A single phenylalanine lay at the centre of our site on the target, a DUF3562 domain-containing protein from Nocardiaceae. The starting antibody Fv closed around it with all three heavy-chain binding loops and the third light-chain loop. Every structure and binding effect here was predicted by computation, and nothing was measured.

The target sequence was: MTTTNESEHLAAVQDRLTAALPGVSRHDIEQTVAAEYARFEGRSVRDFVPLFVERNAREALRSVAPH

The starting antibody was: VH: QVQLVQSGAEVKKPGSSVKVSCKASGGIFSLITFSWVRQAPGQGLEWMGWIVAINDKTNYAQKFQGRVIITADESSNTAYMELNSLKSEDTAVYYCAKMYPFLSDDGTPGLDAALDIWGQGTMVTVSS VL: DIVLTQTPLSLPVSLGDQASISCRSSQSLLDSDGNSHPHWYLQKPGQSPKLLIYKTSNRASGVPDRFSGSGSGTDFTLKISRVEAEDLGVYFCSQADLGVRLTFGAGTKLELK

Here is the predicted structure of the unmutated complex.
Amino acid sequence: MTTTNESEHLAAVQDRLTAALPGVSRHDIEQTVAAEYARFEGRSVRDFVPLFVERNAREALRSVAPH
Amino acid sequence: QVQLVQSGAEVKKPGSSVKVSCKASGGIFSLITFSWVRQAPGQGLEWMGWIVAINDKTNYAQKFQGRVIITADESSNTAYMELNSLKSEDTAVYYCAKMYPFLSDDGTPGLDAALDIWGQGTMVTVSS
Amino acid sequence: DIVLTQTPLSLPVSLGDQASISCRSSQSLLDSDGNSHPHWYLQKPGQSPKLLIYKTSNRASGVPDRFSGSGSGTDFTLKISRVEAEDLGVYFCSQADLGVRLTFGAGTKLELK
């Protein structure tokens, strides 16, 4: 439908990751989400994009979470 | 480990509607894609549609387009499938299942999926 | 839609037999990487289907190693090296393609002679 709707879902992803990973900076979360989101640039089927972004970002940030 | 528990059996008259629920536990609800599959007595599996919980995007099998409505409610951790204008051939067990979408092996998003967790099924009988 | 044709539709066996079930697709199931993506489910009598094999050859969690899957393109096979009583039921192959629309084969009933 619109890129605005996708942006709202990605903002919710960032908020959930911030809450779930308190030892990870918001900046690192935003950069990781942006990198994962960029992987879907140009794709026509976008129904799963926020799901993949959150799933992939959770995995990527788990390995860098401070002790 | 996600678990899916469905509402109980229903007996319906032709022309009415049914709404089956599927309650999820043990996972992150927004990361679940709910797929609905039915099985008429003695028959195979028939995919009806899915909903992506994170963004409410849906896809319906052409056979059911216009008769099926699939929804997800994060506040209750429950997905629903509503089938309208019931006919006797709609008599079946209705399953919800968790759909796991795969990325392709080269890291680009492939579009493939499997149904890795299934609910117990809900028998819907349509008779006059 | 892609049609999946399973053979045989009924497979009578004795316990301990090797069993082989075929799934043939009407179109190639290769993705952009050249990999095929059929999935297999087992529905035991009176139960929900359960995922058995995903992406041609990967066993789902808890699936014994007597189950194996193989194939490429349009021709896929599920094998059971030694059938046990708990393996009886109906086996379905499936695929998801083009907008993640699912289709299933008609099923193969594995049953005792």

That phenylalanine was target F48, part of a hydrophobic patch with F40, V45, L51 and F52, bordered by arginines and acidic residues. Numbering ran sequentially along each chain, without an antibody scheme, and each trial began from the best design so far.

## Trial 1: Two leucines

We began with heavy-chain L103→W + L111→R in CDR-H3. The first leucine rested against target F40 and F52, the second against V45. Predicted affinity fell sharply, and the variant could not be placed reliably on the target. A bulky ring and a positive charge may both have suited this hydrophobic surface poorly, though neither was tested alone.

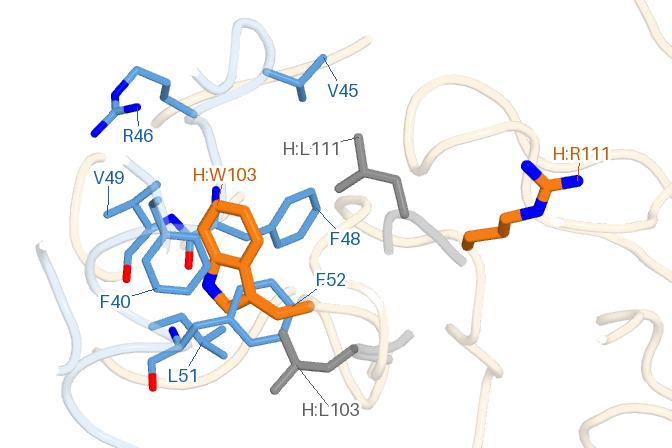
Heavy-chain L103→W + L111→R overlaid on the earlier pose, with old side chains gray, new ones orange, and target residues, including F40, V45 and F52, blue. Only one of the repeated predictions is pictured each time, with dashes for its possible hydrogen bonds; the text goes by what most predictions agree on, which may be fewer bonds.

## Trial 2: CDR-H1 and a proline

Next came heavy-chain S30→H + L31→E + P101→V. In CDR-H1, the serine grazed target R16 and E54, and the leucine leaned on E54. The CDR-H3 proline lay against target F48 and F52, its backbone hydrogen-bonded to R55.

Together these replacements were predicted to stabilize the complex greatly, and all were carried forward. The histidine packed against target R16 and E54 and hydrogen-bonded to both. The glutamate formed a salt bridge with target R58, although it sat near the similarly charged E54, and the valine preserved the proline's contacts. Heavy-chain T33 and P109 lost their packing. The histidine's longer reach offered a plausible explanation, but the credit belonged to the whole set.

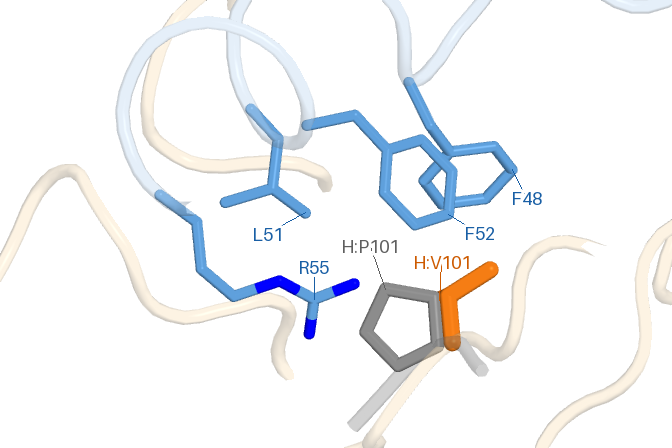
Heavy-chain P101→V beside target F48, L51, F52 and R55.

## Trial 3: Three neighbours and an alanine

Heavy-chain H30→S + E31→Q + I32→L + A113→G changed the partners of target R16, E54 and R58, along with two residues lacking steady contact. The result was a large decrease in predicted affinity. Serine still touched target R16 and bonded to E54, but the hydrogen bond to R16 was gone, and glutamine traded the R58 salt bridge for a hydrogen bond to R55. Those losses probably outweighed new packing by heavy-chain I28 and I54.

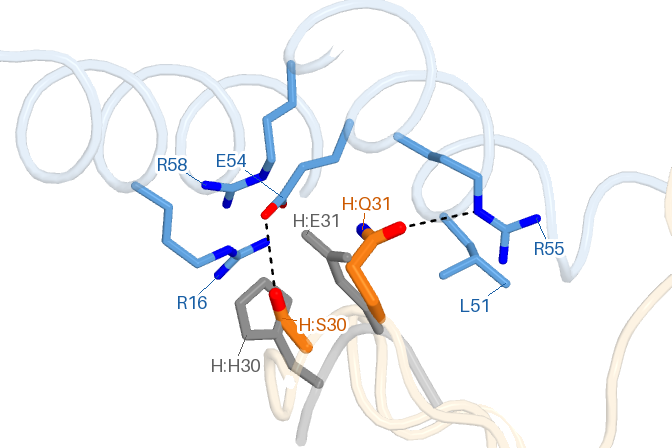
Heavy-chain H30→S + E31→Q near target R16, E54, R55 and R58.

## Trial 4: Across three loops

This trial combined heavy-chain V52→L + L103→E + G110→Q with light-chain S36→M. The valine touched target F48, the leucine F40 and F52; the glycine skimmed R43, and the serine had no regular partner. Predicted affinity decreased. The glutamate gained a salt bridge to target R39 and a hydrogen bond to N56 but left F40, while heavy-chain W50 and I54 came away from target D47 and L51, respectively. Disturbed CDR-H2 packing may have cost more than the new bonds supplied.

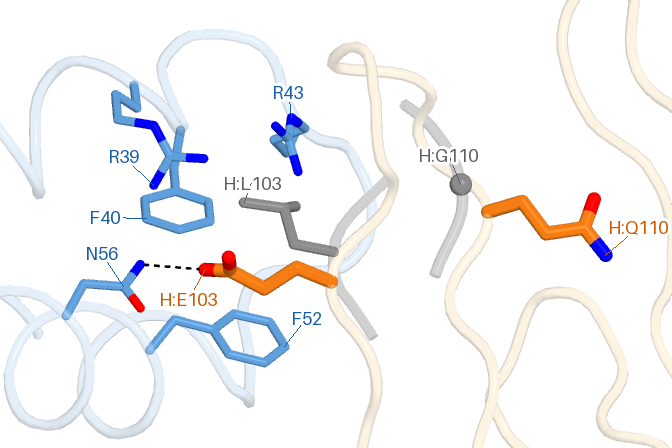
Heavy-chain L103→E + G110→Q with target R39, F40, R43, F52 and N56.

## Trial 5: A charge reversal in company

In heavy-chain E31→R + N55→H + L111→M, the outgoing glutamate paired with target R58 and the leucine touched F48. The asparagine, in CDR-H2, nestled against target H9 and P50 and hydrogen-bonded to the backbone of D47. The combination was predicted to destabilize the complex severely. No dependable pose emerged, so contacts could not tell us which replacement was responsible.

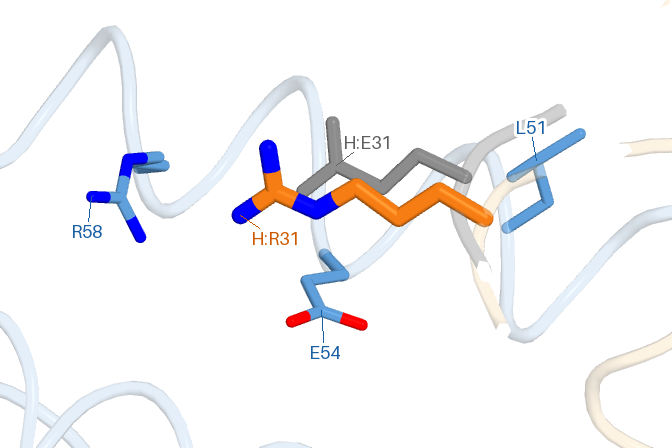
Heavy-chain E31→R near target L51, E54 and R58.

## Trial 6: The edge of CDR-H3

Heavy-chain D105→H + G110→F replaced residues that only brushed target R39 and R43, respectively. Predicted affinity went down. The histidine stayed marginal, the phenylalanine found no steady partner, and light-chain L98 displaced light-chain V100 as a contact for target F48. Removing an acid near arginines, or a flexible glycine from the loop, might have mattered, but the contacts gave no clear answer.

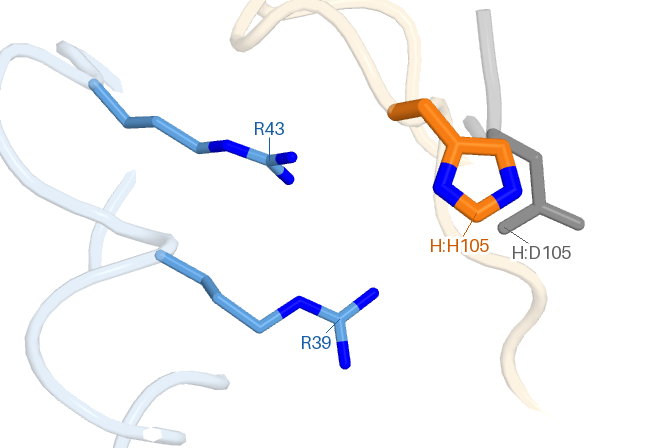
Heavy-chain D105→H beside target R39 and R43.

## Trial 7: Around the target's aspartate

Then came heavy-chain V52→I + N55→R + T108→D. The valine sat on target F48, the asparagine held the D47 backbone, and the threonine just reached R43. Predicted affinity dropped steeply. Yet the new arginine formed a salt bridge with target D47 and bonded to the backbone of R46 and D47, while isoleucine touched D47 and F48. These added contacts did not explain the loss; crowding, or the cost of stripping water from charged groups, was a possibility.

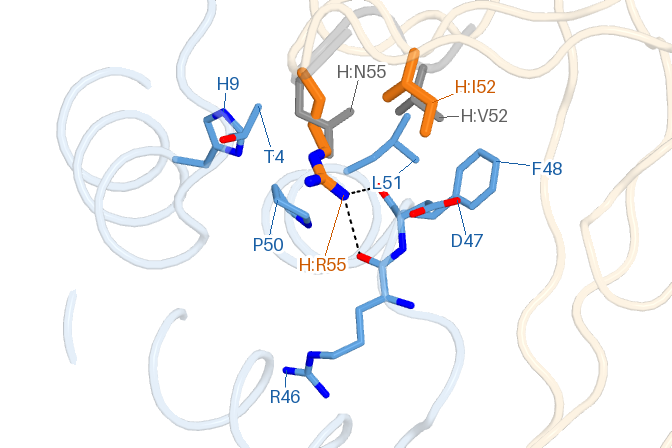
Heavy-chain V52→I + N55→R among target H9, R46, D47, F48 and P50.

## Trial 8: Charges at the rim

Heavy-chain E31→R + F102→Y + G107→E arrived with light-chain L98→E. The old glutamate bridged to target R58, the phenylalanine and leucine lightly touched F52 and V45, respectively, and the glycine had no lasting contact.

Predicted affinity increased, making this the best design so far. The contacts offered little explanation: the arginine sat near the similarly charged target R58, and the other newcomers touched the target faintly at most. Perhaps the added glutamates complemented its arginines at a distance. We also learned that the arginine seen in trial 5 could be tolerated in different company.

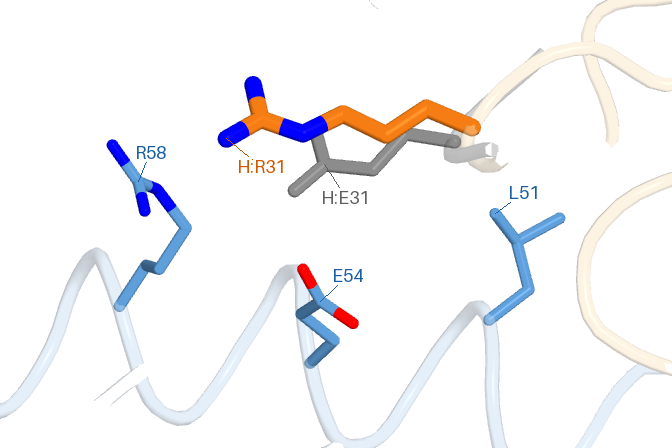
Heavy-chain E31→R with target L51, E54 and R58.

## Trial 9: Two reversions and a histidine

Heavy-chain H30→S + Y102→F, with light-chain E98→H, removed the histidine bonded to target R16 and E54 and altered glancing contacts with F52, R55 and V45. A large loss of predicted affinity followed, with no trustworthy bound arrangement. As in trial 3, suspicion fell on giving up heavy-chain H30, though its effect was not isolated.

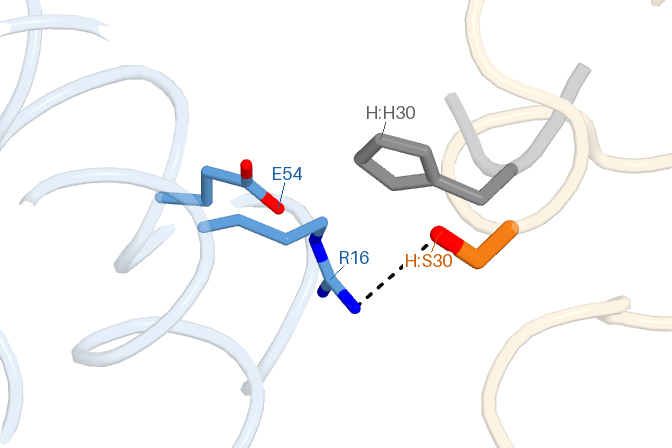
Heavy-chain H30→S beside target R16 and E54.

## Trial 10: Two hydroxyl groups

Heavy-chain N55→Y was paired with light-chain V100→T. The asparagine contacted target H9 and the D47 backbone, and the valine touched F48. The pair was predicted to destabilize the complex strongly, leaving its geometry uncertain. Tyrosine may have been too large for the asparagine's niche, and threonine would have brought a polar group toward an aromatic ring.

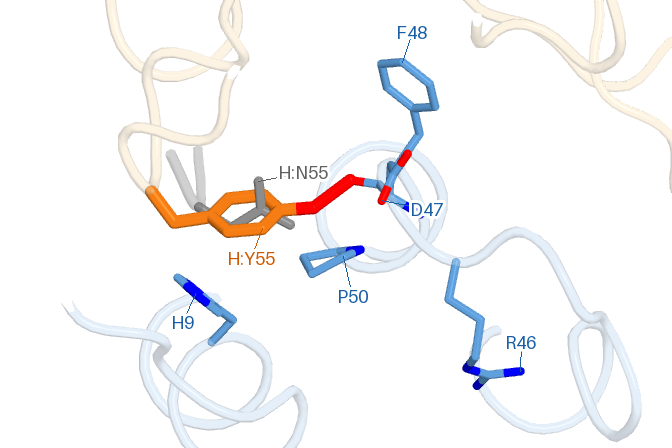
Heavy-chain N55→Y near target H9, D47, F48 and P50.

## Trial 11: One smaller, one larger

With heavy-chain V101→A + Y102→W, we changed a valine lying on target F48 and F52 and a tyrosine grazing F52 and R55. Predicted affinity decreased markedly. Alanine kept its contact with target F48 and its backbone hydrogen bond to R55 but no longer reached F52, and tryptophan remained peripheral. The smaller side chain probably left part of the hydrophobic patch uncovered.

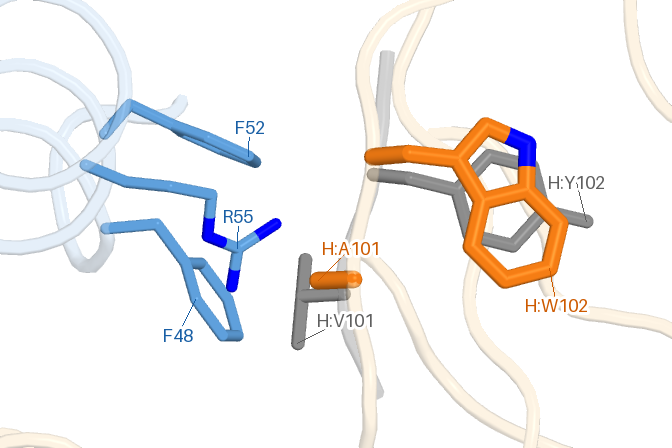
Heavy-chain V101→A + Y102→W with target F48, F52 and R55.

## Trial 12: Rings and a charge

Heavy-chain N55→H + Y100→F + L103→P came with light-chain E98→R. The asparagine engaged target H9 and D47, the leucine covered F40 and F52, and the tyrosine and glutamate scarcely met R55 and V45. Predicted affinity plunged, and no reliable pose was found. Proline could have distorted CDR-H3, and histidine may have been unable to reproduce the asparagine's bond to the target backbone.

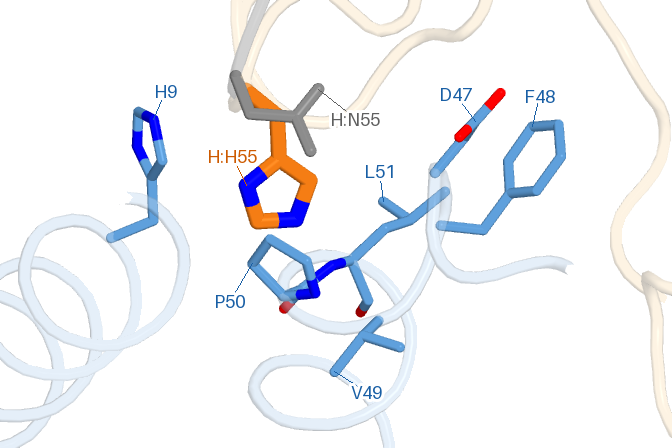
Heavy-chain N55→H overlaid on the earlier pose, near target H9, D47 and P50.

## Trial 13: The two leucines again

Heavy-chain L103→E + L111→I returned to the first trial's positions. One leucine lay on target F40 and F52, and the other now touched V45, F48 and F52.

This pair was predicted to stabilize the complex, and both replacements were kept. Glutamate retained the packing on target F40 and F52 while forming salt bridges to R39 and R43; isoleucine kept its predecessor's partners. Glutamate plausibly suited this boundary, with its methylene groups against the rings and its charge between the arginines. In trial 4, among different residues, it had reached neither target F40 nor R43, so its value seemed to depend on context.

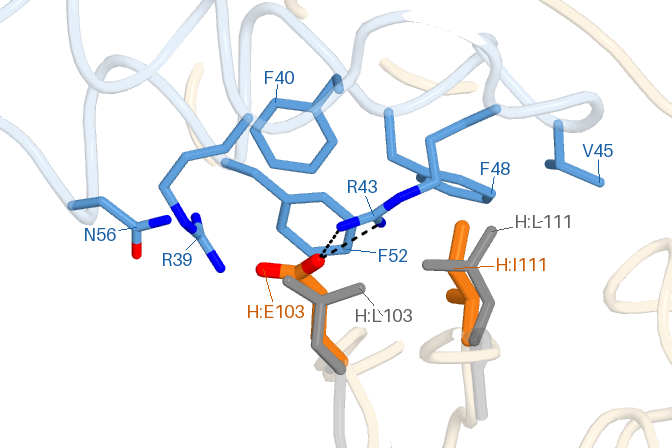
Heavy-chain L103→E + L111→I among target R39, F40, R43, V45, F48 and F52.

## Trial 14: Where the chains meet

Heavy-chain W50→Y was joined by light-chain E98→D + V100→Q. The tryptophan lay against target D47 and F48, the glutamate skirted V45, and the valine touched F48. Predicted affinity was essentially unchanged, and the replacements were not adopted. Tyrosine kept the packing and added a hydrogen bond to target D47, while glutamine contacted V45 instead of F48. Gains and losses may have balanced.

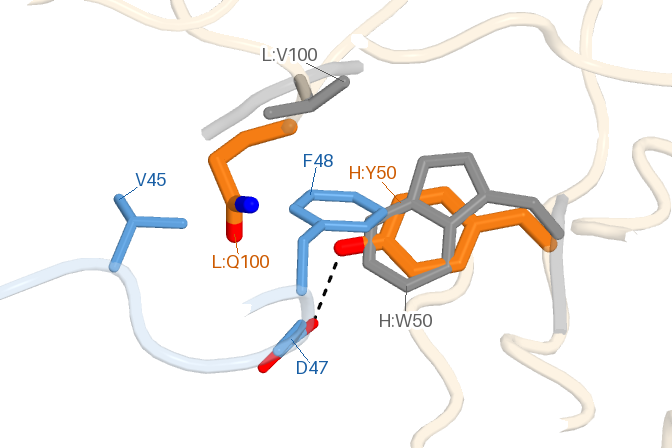
Heavy-chain W50→Y + light-chain V100→Q around target V45, D47 and F48.

## Trial 15: Shorter side chains

Heavy-chain H30→S + E103→D shortened both the partner of target R16 and E54 and the acid bridging R39 and R43. Predicted affinity was far lower, and the antibody's placement was unresolved. Aspartate kept the charge but might have lacked the reach; equally, losing the histidine could have accounted for the decline.

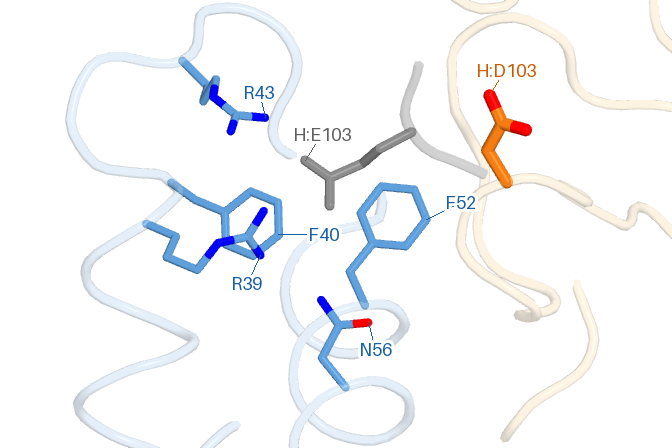
Heavy-chain E103→D overlaid on the earlier pose, with target R39, F40, R43 and F52.

## Trial 16: Aromatics and charges

Heavy-chain R31→V + N55→F + K57→E accompanied light-chain V100→Y. The arginine sat near target R58, the asparagine and lysine both contacted D47, and the light-chain valine met F48. The set was predicted to destabilize the complex greatly and yielded no convincing pose. Phenylalanine's side chain could not supply the asparagine's hydrogen bond, and glutamate may have repelled target D47.

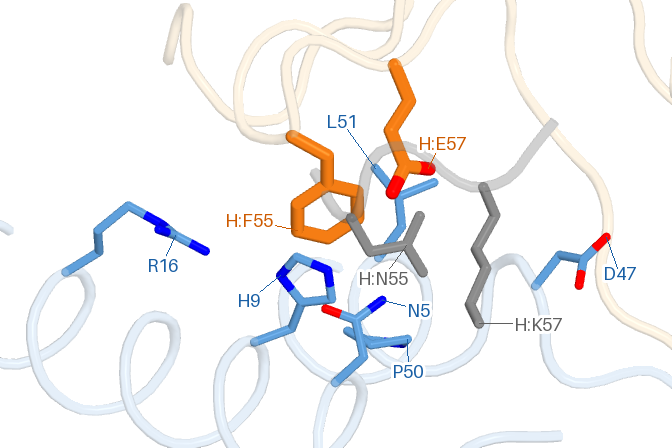
Heavy-chain N55→F + K57→E near target H9, D47 and P50.

## Trial 17: A methylene and a hydroxyl

Heavy-chain V52→L + light-chain A96→S enlarged a valine touching target F48 and an alanine with no consistent contact. Predicted affinity fell a long way. Leucine reached target D47 as well as F48, but heavy-chain I54 lost target L51, just as in trial 4. The longer side chain may have nudged CDR-H2 out of position.

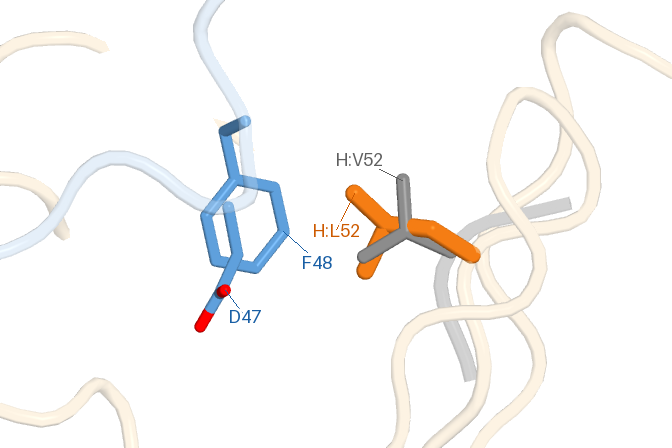
Heavy-chain V52→L beside target D47 and F48.

## Trial 18: Around the central ring

Heavy-chain T33→V + V52→L + I111→L changed neighbours of target F48: the threonine brushed it, while the valine and isoleucine packed against it. Predicted affinity decreased substantially. The new valine met target F48, both leucines retained the earlier contacts, and heavy-chain R31 gained a salt bridge to target E54. But heavy-chain I54 again parted from target L51, strengthening the suspicion that leucine fitted poorly at heavy-chain position 52.

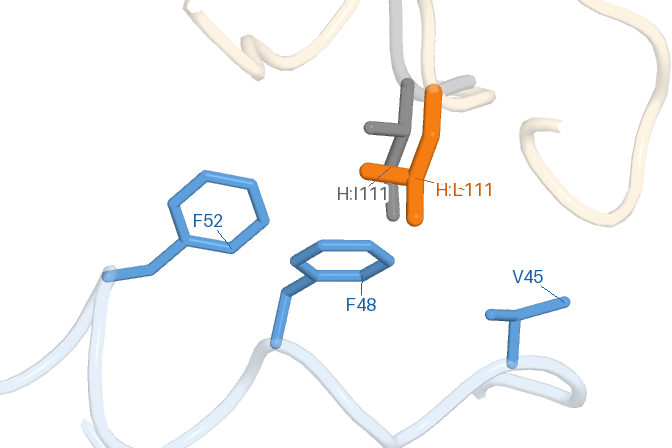
Heavy-chain I111→L with target V45, F48 and F52.

## What the predictions favored

The best design overall came from trial 13, with predicted affinity far above the start and a confidently modelled interface. It carried heavy-chain S30→H + L31→R + P101→V + F102→Y + L103→E + G107→E + L111→I and light-chain L98→E.

Its sequence was: VH: QVQLVQSGAEVKKPGSSVKVSCKASGGIFHRITFSWVRQAPGQGLEWMGWIVAINDKTNYAQKFQGRVIITADESSNTAYMELNSLKSEDTAVYYCAKMYVYESDDETPGIDAALDIWGQGTMVTVSS VL: DIVLTQTPLSLPVSLGDQASISCRSSQSLLDSDGNSHPHWYLQKPGQSPKLLIYKTSNRASGVPDRFSGSGSGTDFTLKISRVEAEDLGVYFCSQADEGVRLTFGAGTKLELK

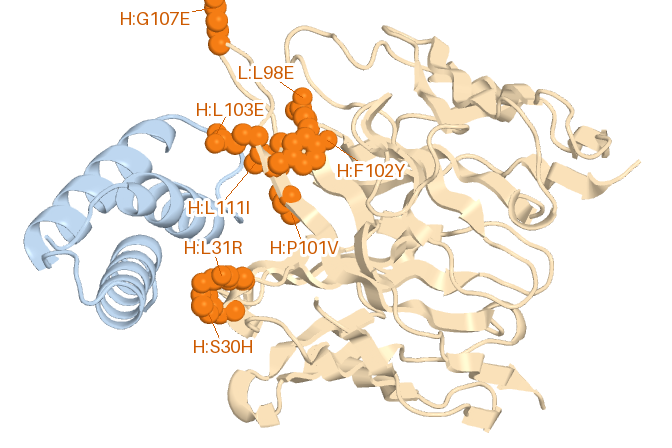
The whole final complex, with the target pale blue, the antibody pale orange, and side chains differing from the start as orange spheres.

Because replacements always came in groups, lessons about single positions remained inferences. The predictions favored a close hydrophobic fit around target F48 and F52. On the heavy chain, that meant an aromatic residue at 50, valines at 52 and 101, methionine at 99 and a branched aliphatic residue at 111, with I54 resting on target P50 and L51. Light-chain V100 completed the cover.

Around that core, they favored polar side chains of suitable reach: heavy-chain H30 for target R16 and E54, heavy-chain N55 for the backbone of target D47, and heavy-chain E103 for target R39 and R43.

They disfavored combinations that enlarged heavy-chain V52 or N55, shrank H30 or V101, or put tryptophan, proline or aspartate at 103. Extra salt bridges did not guarantee higher predicted affinity; the favored design added them while keeping its packing on the target's phenylalanines.